Researcher: The target is a putative restriction endonuclease domain-containing protein from Moraxella, and the design is a 67-residue minibinder.

Target sequence: MNCDVDNKMTTQEFLAMLQNSDKDKRTELINGQMVQIAPMKPRQAKLIVNCANLITTHLYNQKSSCFCFTKMICKIDEHNCPQPDILVVCNDSVHGELLAHPTVVGEIFSSNRSNDMKKLARYKKCPSIFEILMIEQNKMQITLHKKTKWGNGRMRLIMQASVFI

Starting binder: MSKELAVLFDFLTKLEERKEVREKEKKAYKEGKIKDATFEYKGYNIHVEIEYDPENDFEEYTITMTK

Co-folded model of the target and the binder:
């Protein structure tokens, strides 16, 4: 059996490729594979703006040191650099050009739901991520994945309380 | 601007404060079962489904809002 690890692109290789890549095409790294991001449609774009506004307002009202970003590449491990629709990063994690150690991520389901589900699985393995929002476009439904304080992880709180990390 | 989205986010940010949801969270975690509840909130019906992912230690709240 061939080991898939030997054929996986690392985050370092991916970031080096991005420095030399065509800026008109956006990609992300999921499970060591480059995935081209489809052009955003108006419904998805509007939803991203509305969600980011609500989250940013909430963070401000909670006097949080965290910031909400949209559509930014973020390193989560050596084989995964997703570009989540919504990204919350706190404190010193915004140094340099590369965001890392996200606290909250949000995804609006796209036509590539298989990739969205792969991203969800990777987010759950990221130690800094305590909340994940999976947002439907075609109905008013959000799935909040929250790291629980009842198991091995400590649940920090729903979005408002998690900003005290 | 979606009024529904704003209401849903408002509900979401207050989810921990809701006593009924907290009790269902404890029970669902302990039992590993899907639990659900429906609330009337600001003129909407909000259905909350609770699941637990024991592999990753995440609770999953699927929140669906209808009129």
């Amino acid at each position: 059996m061939n080991c898939d690890v030997d054929n996986k692109m690392t985050t370092q290789e991916f970031l080096a490729m991005l420095q030399n890549s065509d800026k008109d095409k956006r990609t992300e790294l999921i499970n060591g594979q480059m995935v081209q991001i489809a052009p955003m449609k108006p419904r998805q774009a509007k939803l991203i703006v509305n969600c980011a506004n609500l989250i940013t307002t909430h963070l401000y009202n909670q006097k949080s040191s965290c910031f909400c970003f949209t559509k930014m590449i973020c390193k989560i491990d050596e084989h995964n650099c997703p570009q989540p629709d919504i990204l919350v990063v706190c404190n010193d994690s915004v140094h340099g050009e590369l965001l890392a150690h996200p606290t909250v991520v949000g995804e609006i389901f796209s036509s590539n739901r298989s990739n969205d589900m792969k991203k969800l699985a990777r987010y759950k393995k990221c130690p800094s991520i305590f909340e994940i929002l999976m947002i439907e476009q075609n109905k008013m439904q959000i799935t909040l994945h929250k790291k629980t304080k009842w198991g091995n992880g400590r649940m920090r709180l729903i979005m408002q309380a998690s900003v005290f990390i | 601007m979606s009024k529904e989205l704003a209401v849903l986010f408002d509900f979401l940010t207050k989810l921990e404060e809701r006593k009924e949801v907290r009790e269902k969270e404890k029970k669902a975690y302990k039992e590993g079962k899907i639990k659900d509840a429906t609330f009337e909130y600001k003129g909407y019906n909000i259905h909350v489904e609770i699941e637990y992912d024991p592999e990753n230690d995440f609770e999953e709240y699927t929140i669906t809002m209808t009129k």

Where does the binder sit?

Modeller: Its third strand pairs with the target backbone from Met140 to Thr148. Its first helix covers a hydrophobic patch including target Cys51, Leu54, Ile142 and Leu144, while acidic binder residues meet target Lys124 and Lys125. Every structure and binding verdict here comes from computation, not measurement. Each mutant is built on and compared with the reference, the best design so far.

Researcher: Would the mutant with glutamate 4 to tyrosine, alanine 6 to phenylalanine and threonine 62 to serine bind more weakly than the reference, or more strongly?

Modeller: Probably neither; the predictions are roughly equal. Tyr4 adds hydrogen bonds to the target backbone at Glu136 and Gln141, and Phe6 rests against target Asn50 and Leu54. However, the binder shifts and its Leu5 loses several contacts, which may cancel the gains.

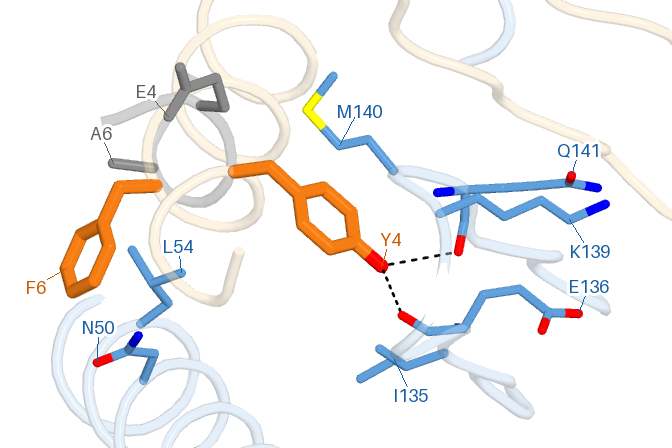
Glutamate 4 to tyrosine and alanine 6 to phenylalanine, with old side chains gray, new ones orange, and target residues including Leu54, Glu136 and Gln141 blue. Here and below, any dashes link polar atoms that lie close in one sampled model; a bond that most other predictions lack is treated as absent in the text.

Researcher: Are leucine 12 to phenylalanine, threonine 13 to valine and threonine 62 to serine bad news for binding?

Modeller: Yes, predicted binding weakens. Leu12 lies against target Ile142 and Leu144, whereas Phe12 leaves both, and Ser62 loses the hydrogen bond to target Thr143. The binder shifts, perhaps because the rigid ring fits poorly where leucine sits.

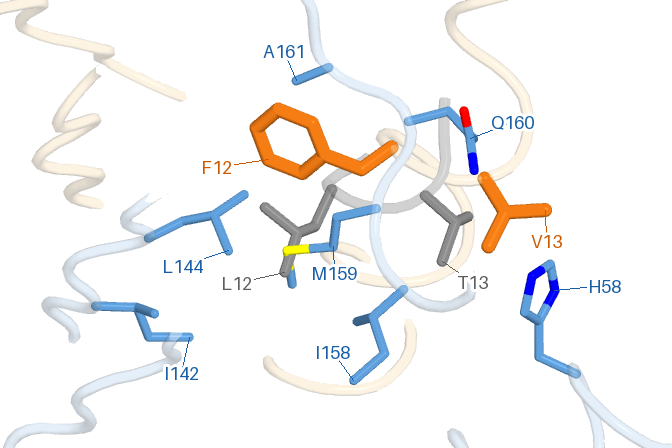
Leucine 12 to phenylalanine and threonine 13 to valine, with target His58, Ile142 and Leu144.

Researcher: What's the verdict on phenylalanine 9 to leucine, glutamate 17 to aspartate and glutamate 60 to tyrosine?

Modeller: Unfavourable, with weaker predicted binding. The smaller Leu9 no longer reaches target Ile55, and binder Leu5 leaves target Asn50, Cys51 and Leu54. That loosening seems to outweigh Tyr60's added contact with target Thr143. Position 17 stays peripheral.

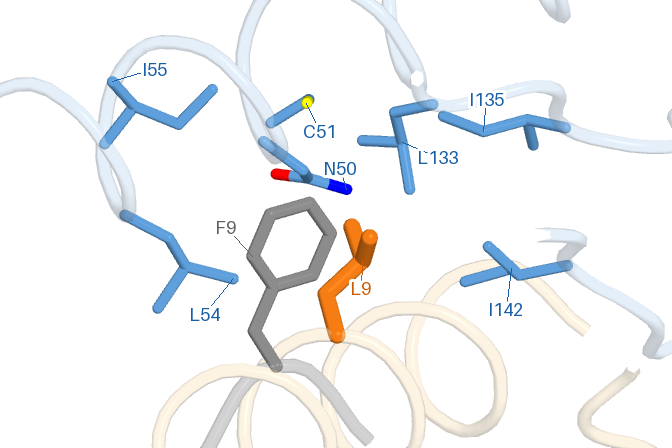
Phenylalanine 9 to leucine, with target Cys51, Leu54 and Ile55.

Researcher: Would glutamate 16 to methionine with isoleucine 63 to valine bind more weakly or more strongly?

Modeller: More strongly, the prediction says, so this becomes the reference. Glu16 only grazes target Lys146, while Met16 settles against Leu144, Lys146 and Phe164 of the target. A flexible nonpolar chain plausibly suits that surface better than a carboxylate. Val63 keeps the backbone bond to target Ile142 and adds packing there, so either replacement may contribute.

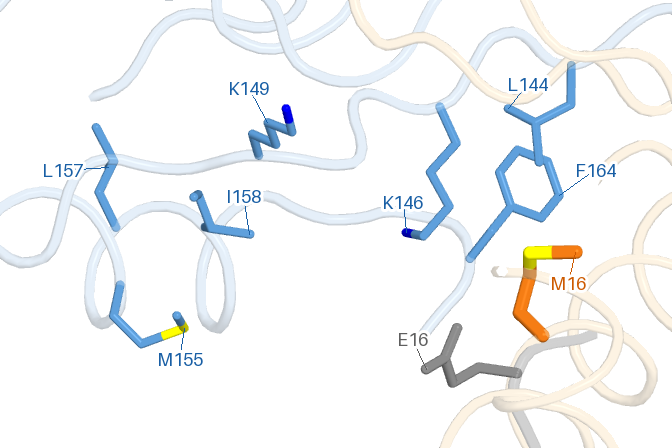
Glutamate 16 to methionine, with target Leu144, Lys146 and Phe164.

Researcher: Is it bad news to change glutamate 4 to arginine, phenylalanine 9 to leucine and tyrosine 61 to arginine?

Modeller: Yes, binding is expected to suffer. Both arginines retain their predecessors' contacts, but Leu9 misses target Ile55, Leu133 and Phe164, all touched by Phe9 in this reference. Binder Leu5 again loses contacts along the target helix, suggesting that the ring helps seat its neighbours.

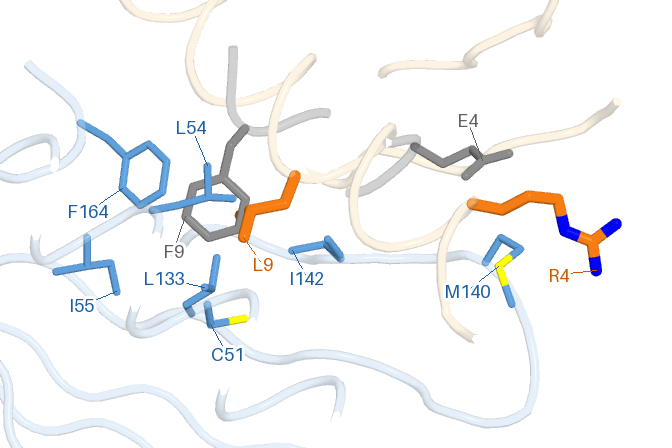
Phenylalanine 9 to leucine and glutamate 4 to arginine, with target Ile55, Met140 and Phe164.

Researcher: What's the verdict on methionine 16 to glutamine, phenylalanine 58 to alanine and tyrosine 61 to leucine?

Modeller: Unfavourable: modelled binding falls. Phe58 spans target Lys124, Ile132 and His145 through Lys147, of which alanine reaches only His145 and Lys147. Gln16 also puts a polar group by the hydrophobic patch and loses target Phe164. Both changes probably reduce nonpolar burial, while Leu61 preserves the strand pairing.

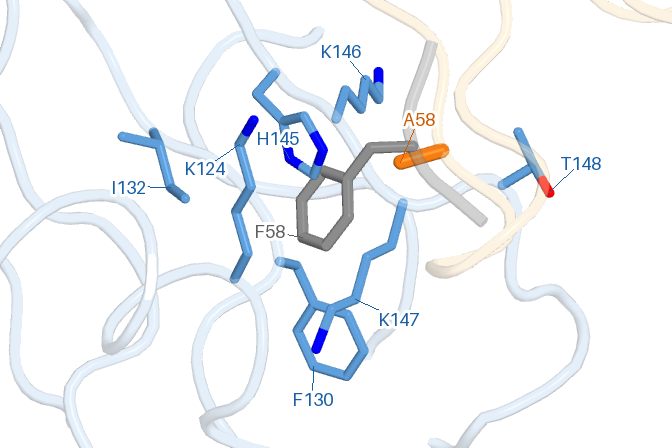
Phenylalanine 58 to alanine, with target Lys124, Ile132 and His145.

Researcher: Would glutamate 4 to isoleucine, alanine 6 to glycine and asparagine 56 to aspartate weaken binding or strengthen it?

Modeller: Weaken it, by the prediction. Asp56 turns a hydrogen bond with target Lys125 into a salt bridge, and Ile4 still touches target Met140. But Gly6 nearly loses target Leu54, and glycine tends to destabilise helices, which may cost more than the charge pair returns.

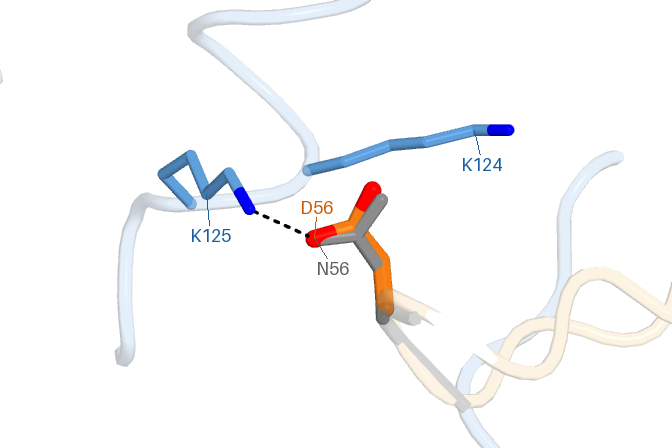
Asparagine 56 to aspartate, with target Lys124 and Lys125.

Researcher: Are leucine 12 to methionine, glutamate 20 to proline and tyrosine 29 to methionine bad news?

Modeller: No, neither good nor bad for predicted binding. The binder shifts, and Met12 loses target Phe164 but holds Ile142 and Leu144, so a flexible hydrophobic chain seems acceptable there. Positions 20 and 29 have little contact before or after.

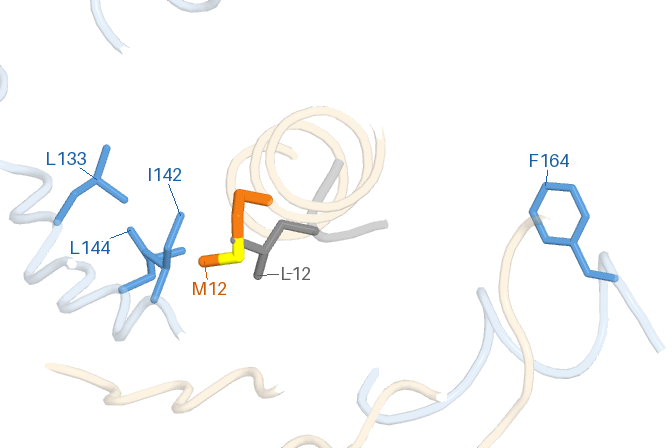
Leucine 12 to methionine, with target Ile142, Leu144 and Phe164.

Researcher: What's the verdict on glutamate 60 to aspartate with tyrosine 61 to phenylalanine?

Modeller: Neutral. Computed binding is about the same, so the reference stays. Asp60 keeps the salt bridge to target Lys124 and adds a hydrogen bond to target His145, without evident benefit. Phe61 maintains the backbone bond to target Leu144, which needs no hydroxyl.

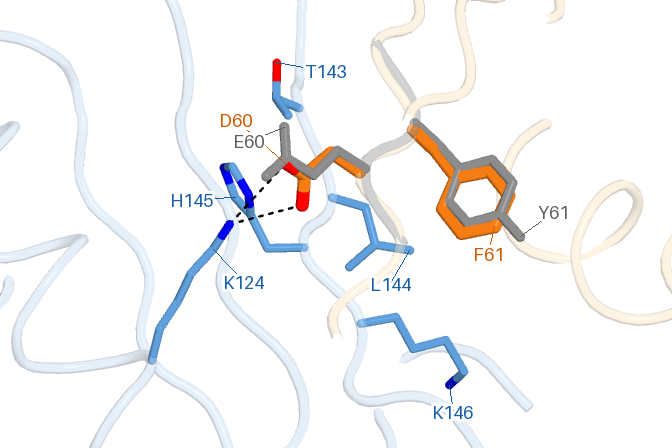
Glutamate 60 to aspartate and tyrosine 61 to phenylalanine, with target Lys124, Leu144 and His145.

Researcher: Would the mutant with leucine 8 to tyrosine and methionine 65 to isoleucine bind more weakly or more strongly?

Modeller: More weakly, as modelled. Tyr8 adds hydrogen bonds to the target backbone at Met140 and Gln141, and Ile65 keeps methionine's contacts. Yet binder Phe9 and Leu12 both lose target Ile142, so the larger ring may gain its bonds at the expense of neighbouring packing.

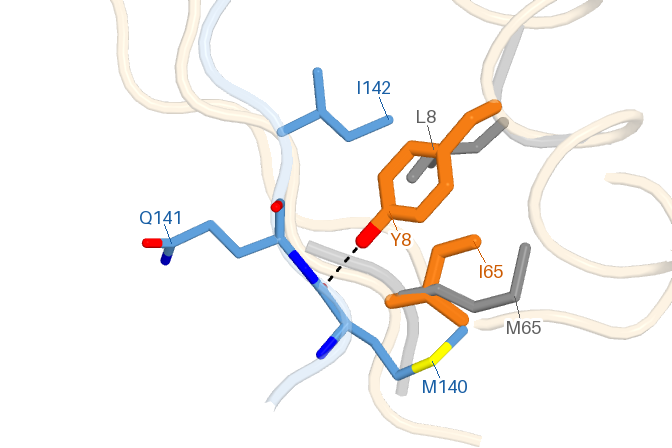
Leucine 8 to tyrosine and methionine 65 to isoleucine, with target Met140, Gln141 and Ile142.

Researcher: Is valine 63 to phenylalanine with methionine 65 to threonine bad news?

Modeller: Yes, predicted binding is far weaker. Phe63 keeps the backbone bond to target Ile142 but loses valine's packing, and Thr65 gives up both the backbone bond and the packing with target Met140. The binder shifts and its Leu5 loses helix contacts, as though disturbing this end of the strand also unseats the first helix.

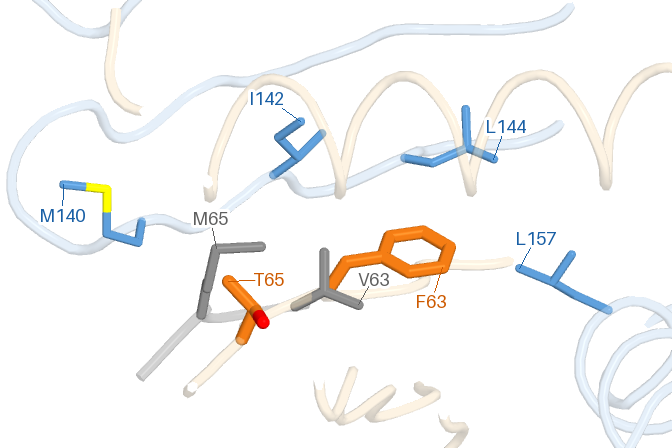
Valine 63 to phenylalanine and methionine 65 to threonine, with target Met140 and Ile142.

Researcher: What's the verdict on glutamate 60 to isoleucine with valine 63 to isoleucine?

Modeller: Neutral, with similar binding expected. Ile60 loses the salt bridge to target Lys124 but still touches target His145, so that bridge looks dispensable. Ile63 meets target Ile142 as valine does, hinting that Met16 matters more in the earlier gain, though neither is tested alone.

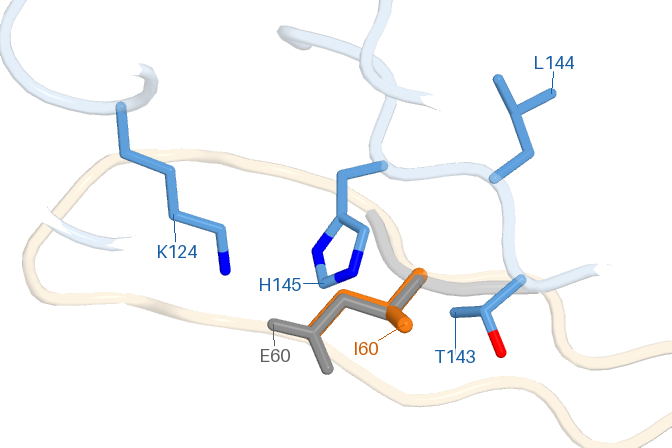
Glutamate 60 to isoleucine, with target Lys124 and His145.

Researcher: Would phenylalanine 9 to leucine with asparagine 56 to glutamate make binding weaker or stronger?

Modeller: Weaker, according to the prediction. Glu56 gains a salt bridge to target Lys125, but Leu9 drops target Cys51, Ile55 and Leu133. In all three Leu9 mutants, binder Leu5 also leaves target Asn50, Cys51 and Leu54, pointing to the missing ring as a likely shared cause.

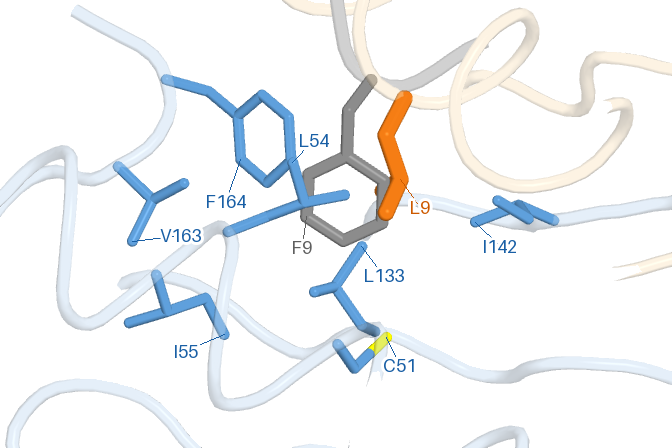
Phenylalanine 9 to leucine, with target Cys51, Ile55 and Leu133.

Researcher: Are glutamate 20 to leucine, glutamate 59 to arginine and tyrosine 61 to alanine bad news?

Modeller: No, predicted binding hardly changes. Arg59 loses contact with target Thr148, but positions 59 and 61 keep their backbone bonds to target Lys146 and Leu144. They appear to work mainly through the main chain, which would explain why even alanine serves at 61. Leu20 makes no lasting contact.

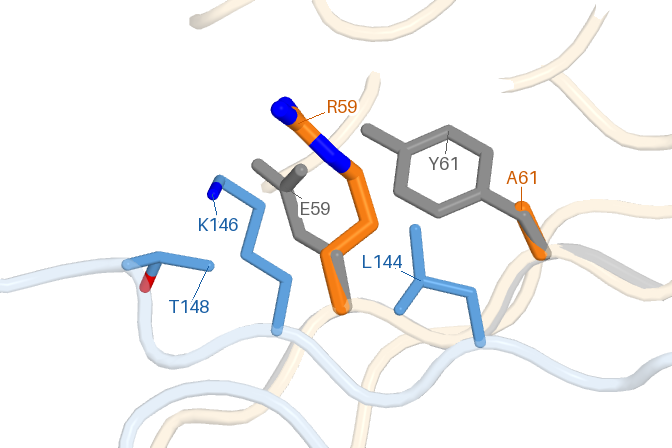
Glutamate 59 to arginine and tyrosine 61 to alanine, with target Leu144, Lys146 and Thr148.

Researcher: What's the verdict on methionine 16 to lysine, phenylalanine 58 to histidine and tyrosine 61 to histidine?

Modeller: Very unfavourable, with far weaker computed binding. Lys16 loses all of methionine's contacts, plausibly because its charge suits neither the hydrophobic patch nor target Lys146. The more polar His58 loses target Ile132, and binder Leu12 leaves target Ile142 and Leu144. His61 keeps its backbone bond.

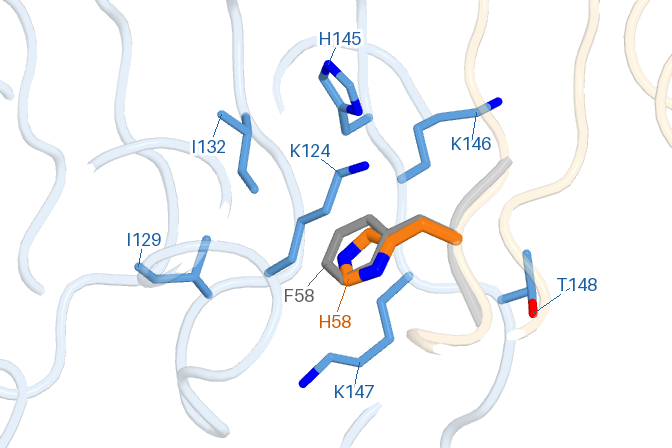
Phenylalanine 58 to histidine, with target Lys124, Ile132 and His145.

Researcher: Would alanine 6 to methionine, valine 63 to tryptophan and threonine 64 to glutamine weaken binding or strengthen it?

Modeller: The prediction is far weaker binding. Trp63 loses the packing against target Ile142, and Gln64 loses threonine's hydrogen bond to target Gln141. Met6 reaches target Asn50, but binder Leu5 leaves it, along with target Cys51 and Leu54. A large ring at 63 again seems hard to accommodate.

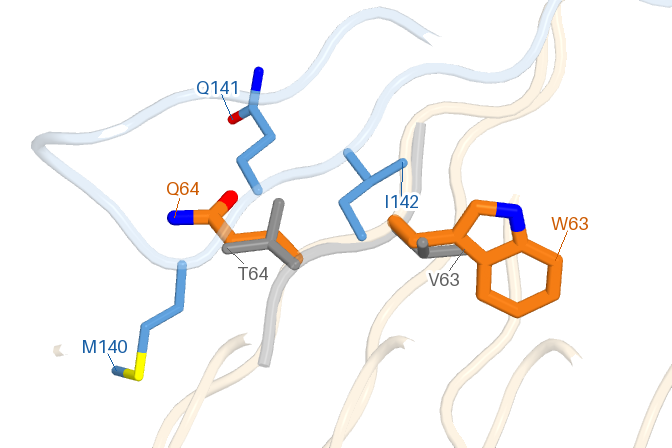
Valine 63 to tryptophan and threonine 64 to glutamine, with target Met140, Gln141 and Ile142.

Researcher: Is it bad news to change tyrosine 29 to asparagine, phenylalanine 58 to tryptophan and valine 63 to phenylalanine?

Modeller: Yes, modelled binding weakens. Trp58 reaches further, to target Ile129, Phe130 and Glu131, and hydrogen-bonds to the backbone of target Lys124. But Phe63 again loses the packing on target Ile142, which may mask any benefit from tryptophan. Position 29 stays clear of the target.

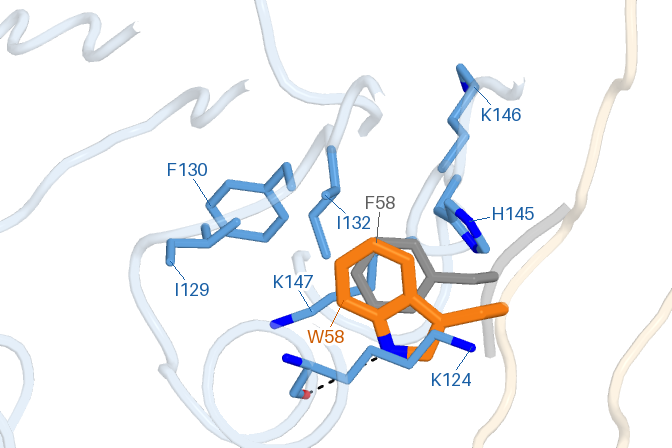
Phenylalanine 58 to tryptophan, with target Lys124, Ile129, Phe130 and Ile132.

Researcher: What's the verdict on threonine 13 to alanine, glutamate 59 to serine and glutamate 60 to aspartate?

Modeller: Favourable: predicted binding improves, and this becomes the reference. Asp60 adds a hydrogen bond to target His145, although it also does so in an earlier, neutral mutant. Ser59 keeps its backbone bond but loses target Thr148, and Ala13, at the interface rim, may steady the helix. Binder Glu25 and Tyr29 now meet target Trp150 while some other packing disappears, so the contacts single out no cause.

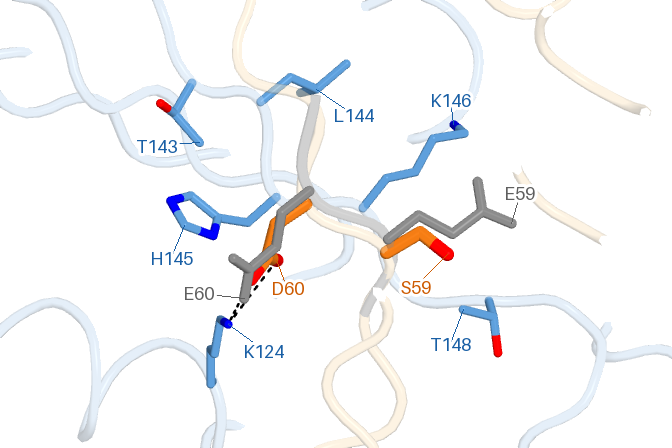
Glutamate 60 to aspartate and glutamate 59 to serine, with target Lys124, His145 and Lys146.

Researcher: Which design is best overall?

Modeller: That last mutant, which carries threonine 13 to alanine, glutamate 16 to methionine, glutamate 59 to serine, glutamate 60 to aspartate and isoleucine 63 to valine. It is predicted to bind far better than the start, with a confidently modelled interface.

Final binder: MSKELAVLFDFLAKLMERKEVREKEKKAYKEGKIKDATFEYKGYNIHVEIEYDPENDFSDYTVTMTK

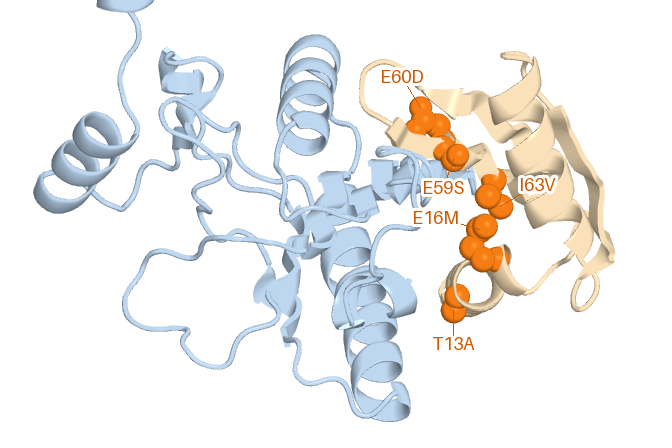
The final complex, with the target pale blue, the binder pale orange and side chains that differ from the start as orange spheres.

Researcher: What does this target want from a binder?

Modeller: The predictions favour a strand paired along target Met140 to Thr148, beside a helix whose nonpolar face covers the hydrophobic patch. Because the replacements come in groups, individual preferences are inferences. On the binder helix, they point to leucines at 5 and 8, phenylalanine at 9, leucine or methionine at 12, and methionine at 16.

On the binder strand, they favour phenylalanine at 58 reaching target Ile132, valine or isoleucine at 63, and keeping Thr64 and Met65. Positions 59 to 61 tolerate varied side chains while the backbone pairing holds, with serine, aspartate and tyrosine in the best design.

They discourage large rings at binder positions 8, 12 and especially 63, leucine at 9, glycine at 6, polar or charged residues at 16, and alanine or histidine at 58. An added salt bridge or hydrogen bond is not expected to repay the loss of central hydrophobic packing.